# Design review: a minibinder for a bacterial nuclear transport factor 2 family protein

The target was a nuclear transport factor 2 family protein from bacteria.

Target sequence: MILRDWVNSLFAAIDRQDAAAFAAFLAEDARFAFGNLPAVAGRDAIREFVAGFFASIRAVSHSVPDAWQSGDALTCRGEVTYTRHDGSTLTVPFANVLLMAGDRVRDYRIYADTSALYAAQ

Starting binder sequence: NYDPGALFQTYLDYFYARQDLKDRRRRLAEARETGALSAQSAEDAARIPELKVLIRPLRRVYRRQRREAALQ

Computed backbone of the complex, before any changes:
Amino acid sequence: MILRDWVNSLFAAIDRQDAAAFAAFLAEDARFAFGNLPAVAGRDAIREFVAGFFASIRAVSHSVPDAWQSGDALTCRGEVTYTRHDGSTLTVPFANVLLMAGDRVRDYRIYADTSALYAAQ
Amino acid sequence: NYDPGALFQTYLDYFYARQDLKDRRRRLAEARETGALSAQSAEDAARIPELKVLIRPLRRVYRRQRREAALQ
């Protein structure tokens, strides 16, 4: 698979808030870490976590200009814009380090500071 | 009224409590099936009912906060 096409497909699923499509990128026993939050283990649990995160916001949109892969490690970076339920927005830089098992992600790590997402307007 | 910080924090508390419950149930069931009971098994068995008591009000608050967010 071409790296850019794979990355575009991943973030398209995220940006349309499709937790099931996102989970389909994961190995059955994947681990997932969103910032400083405790890791979530297993495809089903991760789908559930992500669905709840999507429900906490109105919209999400990624710009991912840079991606590269070295062996089983796929890294990408860019900016993510969240729209809160009241229409206000937050844009922060992010990086992901994804450890691959074949064509599935076995370890999905998100490096971003989203603390301001929860601040009063 | 809508408070994004409260919504997300309640969601996190609710989600991780449910995951803890699921993990303890799975681990206890495996120990019982294999006969490999341990101190961890006793701890899991004791904690499960406590988590159930914790989760119920969290789910109620979370669902209310979700409804409030949807009205924005």
């Amino acid at each position: 698979m071409i790296l850019r096409d794979w990355v575009n497909s991943l973030f398209a699923a995220i940006d349309r808030q499709d937790a099931a499509a996102f989970a389909a990128f994961l190995a059955e026993d994947a681990r997932f870490a969103f910032g400083n939050l405790p890791a979530v283990a297993g495809r089903d649990a991760i789908r559930e976590f992500v669905a709840g995160f999507f429900a906490s916001i109105r919209a999400v949109s990624h710009s991912v200009p840079d991606a590269w892969q070295s062996g089983d490690a796929l890294t990408c970076r860019g900016e993510v814009t969240y729209t809160r339920h009241d229409g206000s927005t937050l844009t922060v830089p992010f990086a992901n380090v994804l450890l691959m098992a074949g064509d599935r992600v076995r370890d999905y790590r998100i490096y971003a500071d989203t603390s301001a997402l929860y601040a009063a307007q | 009224n809508y408070d994004p910080g409260a919504l997300f924090q309640t969601y996190l508390d609710y989600f991780y409590a449910r995951q803890d419950l699921k993990d303890r149930r799975r681990r206890l069931a495996e120990a019982r099936e294999t006969g490999a009971l341990s101190a961890q098994s006793a701890e899991d068995a004791a904690r499960i009912p406590e988590l159930k008591v914790l989760i119920r009000p969290l789910r109620r608050v979370y669902r209310r906060q979700r409804r409030e967010a949807a009205l924005q």

All structures and outcomes were computed rather than measured, with each effect judged by comparing predicted interfaces.

## The binder's ends and helix faces

Round 1 changed binder glutamine 72 to arginine, at the C-terminus, where the glutamine rested on target His85. Compared with the parent sequence, here the starting design, the mutant showed a loss of predicted affinity. Arg72 still met His85 and added a backbone hydrogen bond to target Arg58, so the contacts did not explain the loss.

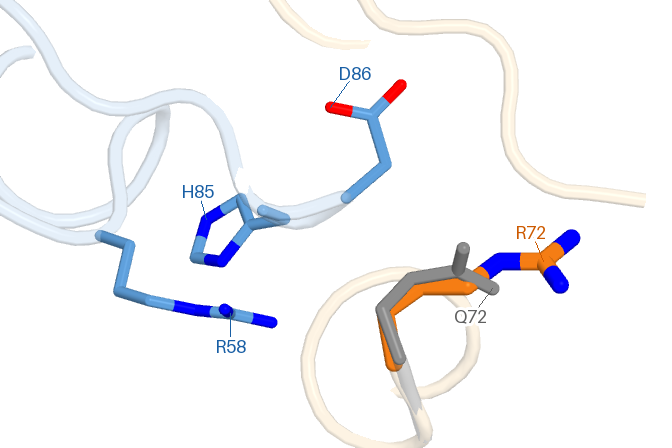
Glutamine 72 to arginine, with the old side chain in gray, the new one in orange, and target Arg58, His85 and Asp86 in blue. Throughout, dashed lines are the polar contacts of just the one model drawn; the description keeps to bonds found in a majority of the models.

Round 2 changed tyrosine 11 to tryptophan in the binder's first helix. The tyrosine lay against target Phe49 and Gly52 and hydrogen-bonded to the backbones of Glu48 and Phe49. Against the parent sequence, the mutation likely tied on predicted binding, and it was not kept. Trp11 covered all three residues and retained the Phe49 bond, but binder Tyr2 and Lys22 lost contacts, perhaps offsetting the broader ring.

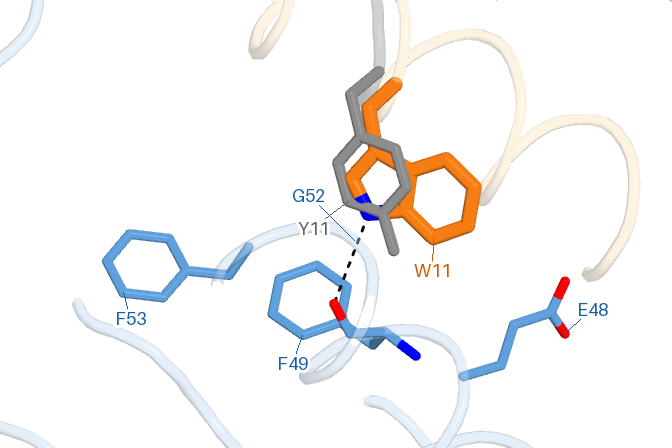
Tyrosine 11 to tryptophan, beside target Glu48, Phe49, Gly52 and Phe53.

Round 3 changed tyrosine 2 to leucine in the binder's N-terminal loop, where the tyrosine touched target His85 and Asp86 and hydrogen-bonded to the His85 backbone. Basically, the mutation pushed predicted binding sharply downward. Leu2 found no stable contact, and binder Leu7 left target Ser56. Leucine probably lacked the reach and flat face to hold this end down.

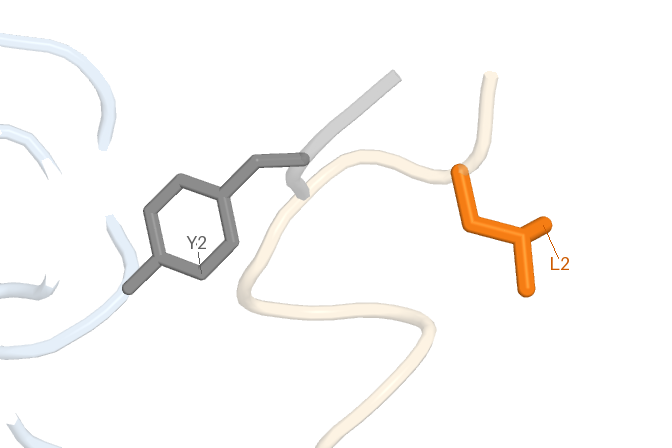
Tyrosine 2 to leucine, with the old binder laid onto the new pose and no target residue near enough to draw.

Round 4 changed tyrosine 62 to serine in the binder's second helix, where the ring only grazed target Gly52 and Ala55. Relative to the parent sequence, modelled affinity fell. Ser62 made no lasting contact, binder Arg66 left target Ala55, and binder Tyr2 and Lys22 lost polar interactions. The ring may have braced the interface from its edge.

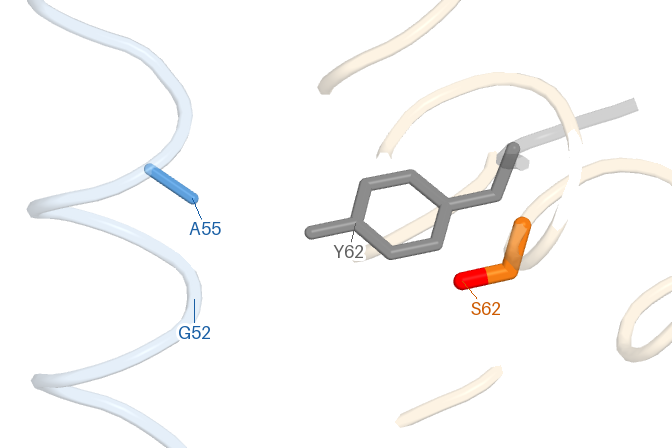
Tyrosine 62 to serine, near target Gly52 and Ala55.

## The aromatic contacts around target Phe49 and Phe53

Round 5 changed binder phenylalanine 15 to methionine. This first-helix ring sat against target Val40, Glu48 and Phe49. Against the parent sequence, the mutation likely lost heavily on predicted binding. The binder could not be placed reliably, leaving its contacts unknown. A flexible chain may have been a poor substitute for a rigid ring.

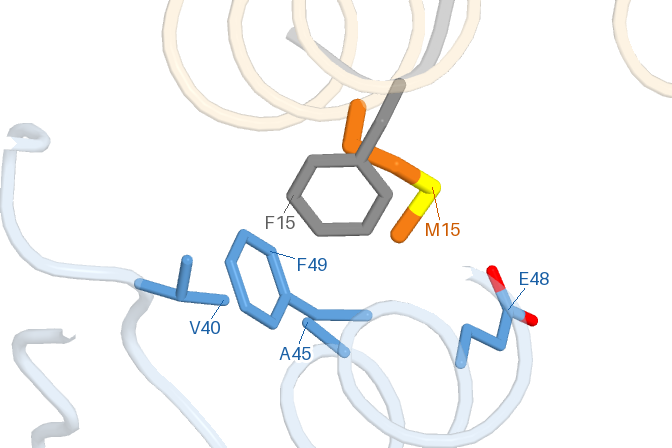
Phenylalanine 15 to methionine, with target Val40, Ala45, Glu48 and Phe49.

Round 6 combined binder phenylalanine 15 to leucine with tyrosine 16 to valine. Both rings touched target Phe49, and Tyr16 also leaned on target Pro38 and hydrogen-bonded to its backbone. In essence, the pair drove computed binding far downward. No trustworthy placement emerged. Removing adjacent rings probably cost too much packing, although neither mutation could be blamed individually.

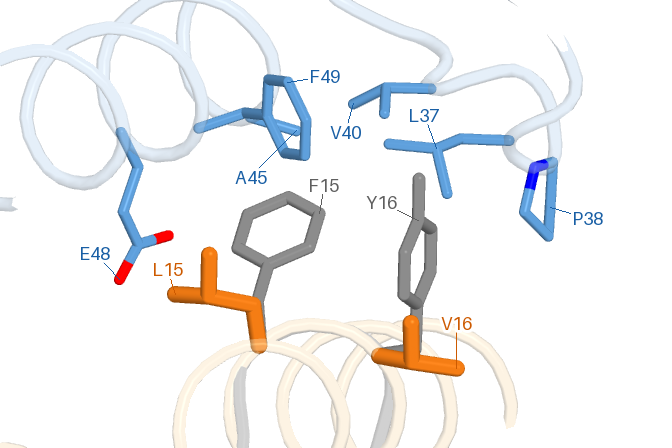
Phenylalanine 15 to leucine and tyrosine 16 to valine, laid onto the earlier design's pose, with target Leu37, Pro38, Val40, Ala45, Glu48 and Phe49.

Round 7 changed binder phenylalanine 8 to tyrosine, where the first helix met target Phe53 and Tyr118. Compared with the parent sequence, this binder showed lower predicted affinity. Tyr8 kept both partners, while binder Tyr2 lost its hydrogen bond to target His85. The added hydroxyl may have been costly to bury among aromatic rings.

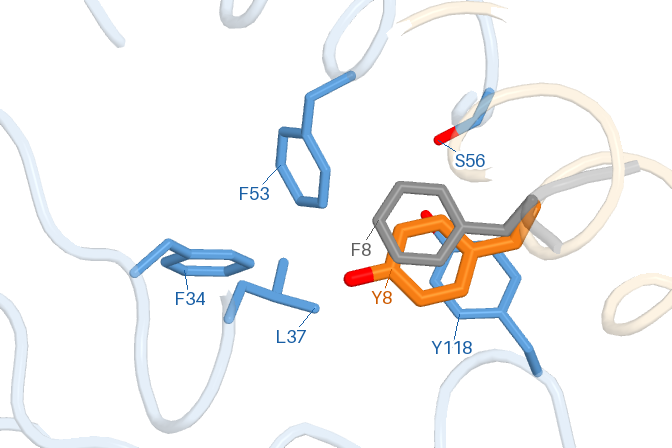
Phenylalanine 8 to tyrosine, among target Phe34, Leu37, Phe53, Ser56 and Tyr118.

Round 8 paired binder phenylalanine 15 to isoleucine with glutamine 19 to leucine. Phe15 touched target Val40, Glu48 and Phe49, while Gln19, a turn along, hydrogen-bonded to Glu48. Against the parent sequence, the pair likely lost on modelled binding. Ile15 did not reach Val40, Leu19 traded the hydrogen bond for contact with target Ala45, and binder Tyr11 lost part of its hold. Any of these could have contributed.

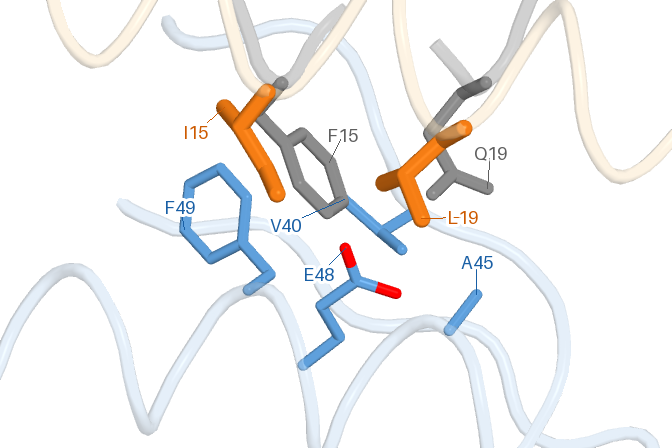
Phenylalanine 15 to isoleucine and glutamine 19 to leucine, with target Val40, Ala45, Glu48 and Phe49.

Round 9 changed binder phenylalanine 15 to tryptophan, enlarging the ring that faced target Val40, Glu48 and Phe49. Basically, this pushed predicted binding downward. Trp15 held Val40 and Phe49 but exchanged Glu48 for target Ala45. The decline was milder than with methionine, suggesting that a ring helped and that phenylalanine's shape fitted better.

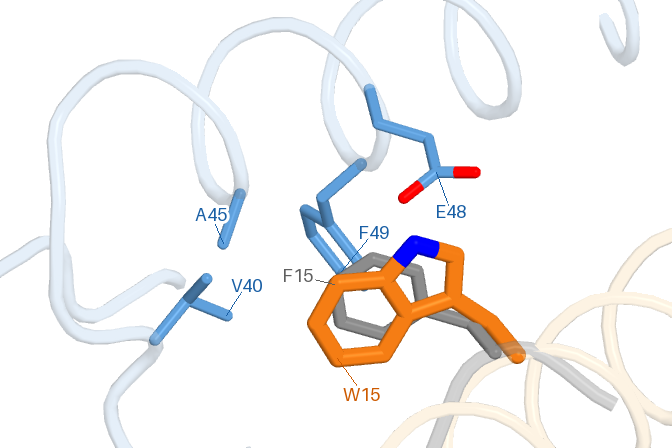
Phenylalanine 15 to tryptophan, facing target Val40, Ala45, Glu48 and Phe49.

## The N-terminal loop near target Leu117

Round 10 changed binder proline 4 to phenylalanine, at a loop position that brushed target Arg84, Leu117 and Tyr118. Compared with the parent sequence, predicted affinity was essentially unchanged, and proline stayed. Phe4 settled against all three and reached target Ser56 and Ile57. The extra packing brought no evident benefit, possibly because the loop gave up proline's rigidity.

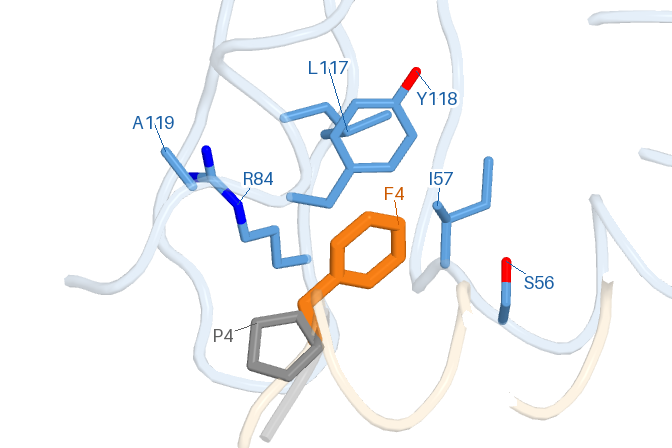
Proline 4 to phenylalanine, with target Ser56, Ile57, Arg84, Leu117, Tyr118 and Ala119.

## The middle of the first helix and its surroundings

Round 11 changed binder leucine 12 to arginine, replacing a side chain nestled against target Leu37 and Phe49. Against the parent sequence, the mutation likely lost on predicted binding. Arg12 kept only Leu37, although binder Phe8 and Tyr16 gained contacts. A charged group was probably ill suited to this hydrophobic patch.

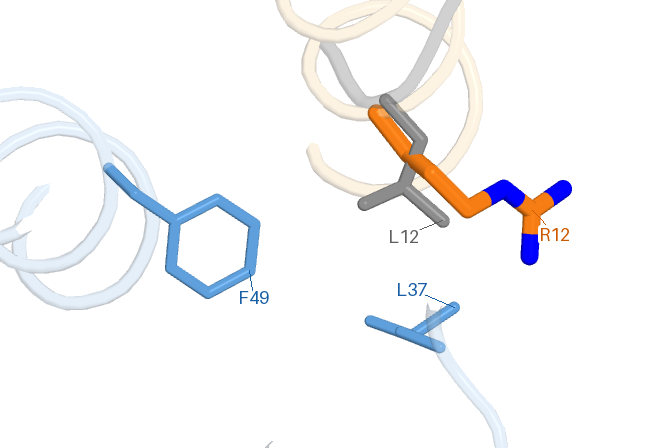
Leucine 12 to arginine, next to target Leu37 and Phe49.

Round 12 changed binder tyrosine 11 to arginine, where the ring met the target helix at Glu48, Phe49 and Gly52. Put simply, the mutation sent computed binding steeply downward. Arg11 touched only Gly52 and made neither backbone hydrogen bond, while binder Tyr2 and Leu7 also lost contacts. Glycine leaves a shallow patch on a helix, which a flat ring probably covered better than a flexible chain.

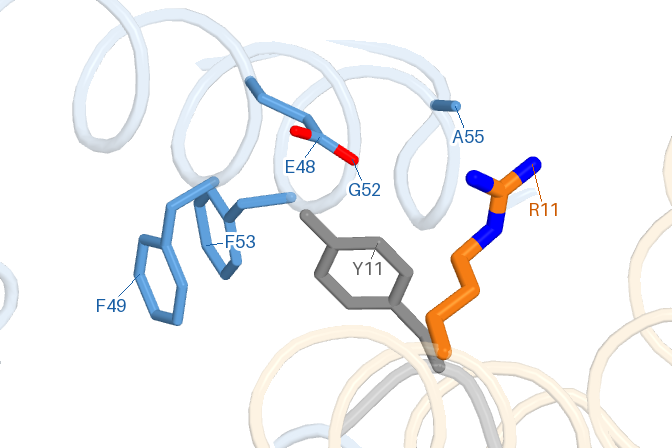
Tyrosine 11 to arginine, with target Glu48, Phe49, Gly52, Phe53 and Ala55.

Round 13 combined binder tyrosine 16 to glutamine with alanine 69 to leucine. Tyr16 engaged target Pro38 and Phe49, and Ala69, in the second helix, touched target His85. Relative to the parent sequence, the double mutant showed a large loss of predicted affinity. Gln16 merely skimmed Pro38, Leu69 stayed on His85, and binder Tyr2 and Leu7 lost contacts. Either the missing ring or crowding near His85 could have been responsible.

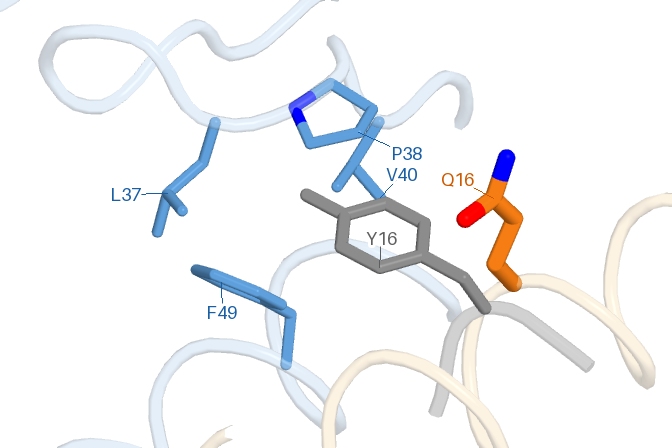
Tyrosine 16 to glutamine, near target Leu37, Pro38, Val40 and Phe49.

Round 14 paired binder tyrosine 11 to isoleucine with arginine 66 to lysine. Tyr11 covered target Phe49 and Gly52, and Arg66 reached from the second helix to target Ala55. Against the parent sequence, the pair likely lost by a wide margin on modelled binding. The complex was too uncertain to assign contacts. Loss of the ring was a plausible cause, but the lysine's share was unknown.

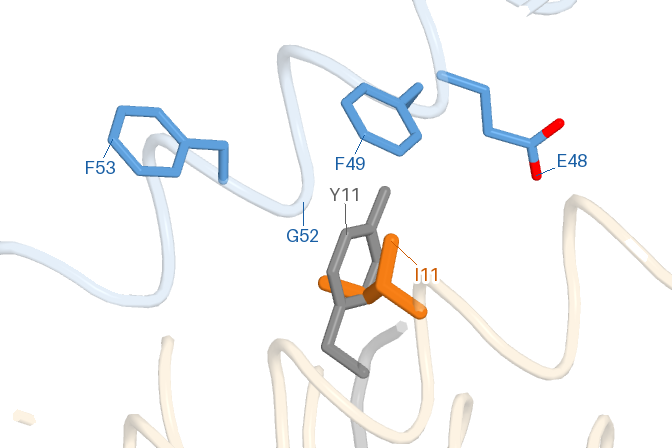
Tyrosine 11 to isoleucine, beside target Glu48, Phe49, Gly52 and Phe53.

Round 15 combined glutamine 9 to arginine with leucine 12 to isoleucine in the binder's first helix. Gln9 had no regular partner on the target, while Leu12 touched target Leu37 and Phe49. Basically, the pair pushed predicted binding upward, and this design became the parent sequence.

Arg9 lay along target Tyr118 and hydrogen-bonded to its backbone, and Ile12 preserved both hydrophobic contacts. Binder Pro4, Phe8 and Tyr16 gained packing against target Asp86, Ser56 and Val40, respectively. Arginine's reach may have supplied a new anchor, but neither mutation was tested alone. Binder Tyr2 lost its hydrogen bond here too, so that bond appeared dispensable.

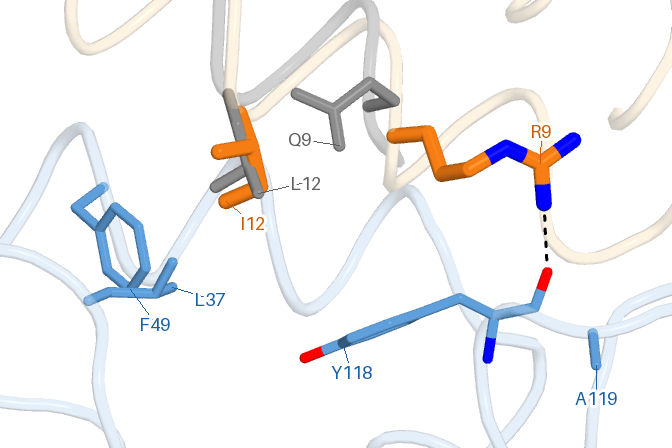
Leucine 12 to isoleucine and glutamine 9 to arginine, with target Leu37, Phe49, Tyr118 and Ala119.

## The target helix from Ala45 to Ser56

Round 16 changed binder tyrosine 11 to glutamine in the new parent sequence, where the ring still met target Glu48, Phe49 and Gly52. Compared with that parent, the mutant showed much lower predicted affinity. Gln11 touched Phe49 and Gly52 and hydrogen-bonded to the target backbone at Phe49 and Phe53, but the binder shifted and its N-terminal contacts rearranged. Hydrogen bonds apparently could not replace an aromatic surface.

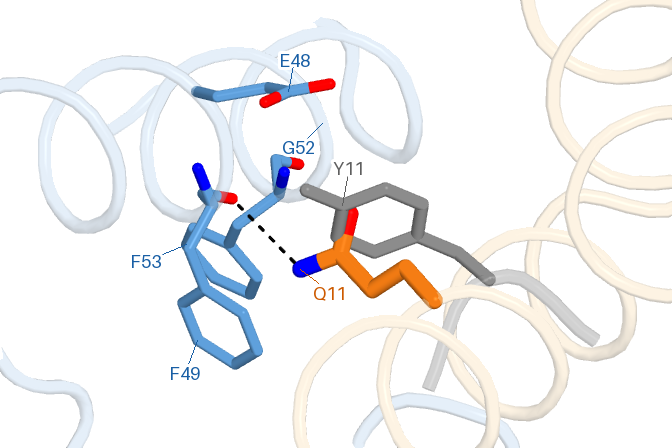
Tyrosine 11 to glutamine, with target Glu48, Phe49, Gly52 and Phe53.

Round 17 paired binder leucine 7 to isoleucine with tyrosine 62 to histidine. Leu7, in the first helix, rested on target Ser56, and Tyr62 just reached target Gly52. Against the parent sequence, the pair likely lost on computed binding. Ile7 kept Ser56, while His62 had no persistent contact. This fitted a supporting role for Tyr62, without excluding a cost from isoleucine.

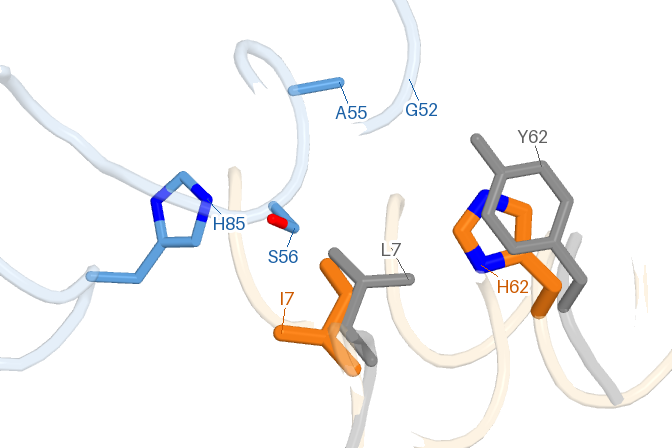
Leucine 7 to isoleucine and tyrosine 62 to histidine, near target Gly52, Ala55, Ser56 and His85.

Round 18 changed binder tyrosine 11 to tryptophan, now alongside Arg9 and Ile12. As before, the tyrosine engaged target Glu48, Phe49 and Gly52. In short, the mutation moved predicted binding upward, and it was carried into the parent sequence.

Trp11 covered all three residues and kept the hydrogen bond to the Phe49 backbone. Binder Phe8 gained target Phe34, while binder Ile12 released Phe49. The same mutation had only tied in round 2, so its value depended on the surrounding sequence. The changes at positions 9 and 12 may have seated the helix in a way that accommodated the larger ring.

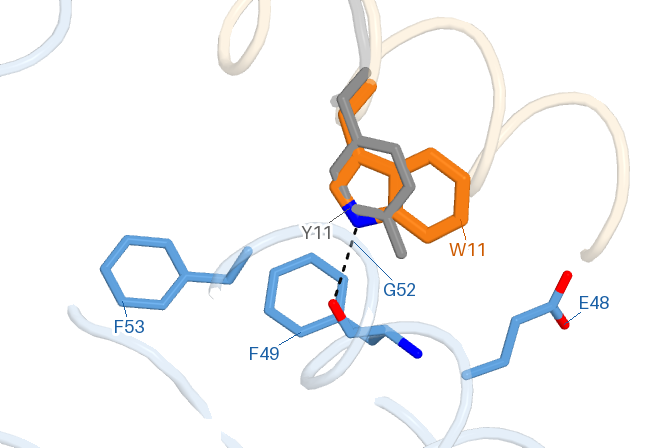
Tyrosine 11 to tryptophan, facing target Glu48, Phe49, Gly52 and Phe53.

Round 19 combined binder phenylalanine 15 to methionine with arginine 66 to isoleucine. Phe15 contacted target Val40, Ala45, Glu48 and Phe49, and Arg66 touched target Ala55. Compared with the parent sequence, this binder showed a large loss of predicted affinity. No dependable binding arrangement was found. Methionine alone had done the same in round 5, making it the likelier cause.

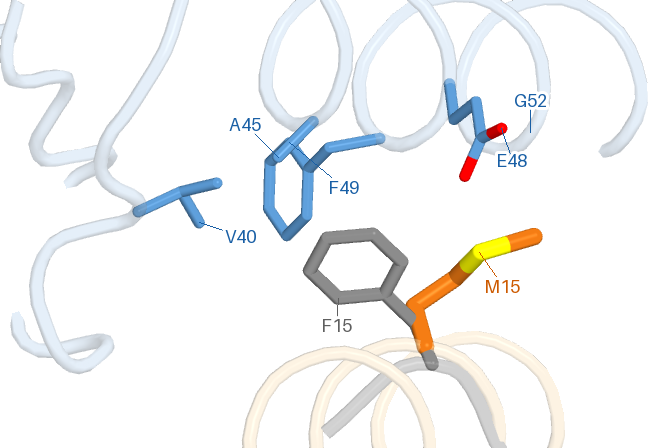
Phenylalanine 15 to methionine, among target Val40, Ala45, Glu48, Phe49 and Gly52.

## The whole interface

The best design came from round 18 and carried glutamine 9 to arginine, tyrosine 11 to tryptophan and leucine 12 to isoleucine. Its predicted binding was far better than the starting design's, and its interface was modelled with confidence.

Final binder sequence: NYDPGALFRTWIDYFYARQDLKDRRRRLAEARETGALSAQSAEDAARIPELKVLIRPLRRVYRRQRREAALQ

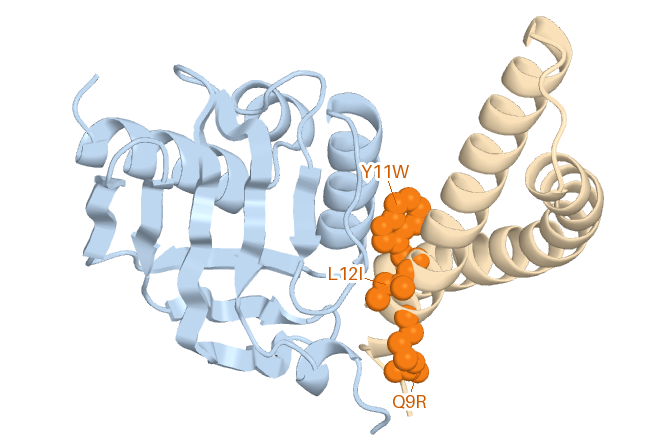
The final complex, with the target in pale blue, the binder in pale orange and the side chains that differ from the start as orange spheres.

The predictions favored an aromatic face on the binder's first helix. Position 11 needed a broad ring over target Phe49 and Gly52, with tryptophan preferred once Arg9 and Ile12 were present. Phenylalanine was the best residue tried at position 15, against target Val40 and Phe49, and at position 8, against target Phe53 and Tyr118. Binder Tyr16 appeared worth keeping on target Pro38, although it was only replaced in double mutants.

Around that core, the predictions favored binder Arg9 at target Tyr118 together with a hydrophobic Ile12 at target Leu37. They also favored binder Tyr2 on target His85, and binder Tyr62 despite its faint contact. Binder Arg18 kept a salt bridge to target Glu48, but its contribution was untested.

The changes to avoid, by these predictions, were nonaromatic side chains at binder positions 11 and 15, a larger ring at 15, a hydroxyl on the ring at 8, arginine at 12, and smaller replacements for the tyrosines at 2 and 62.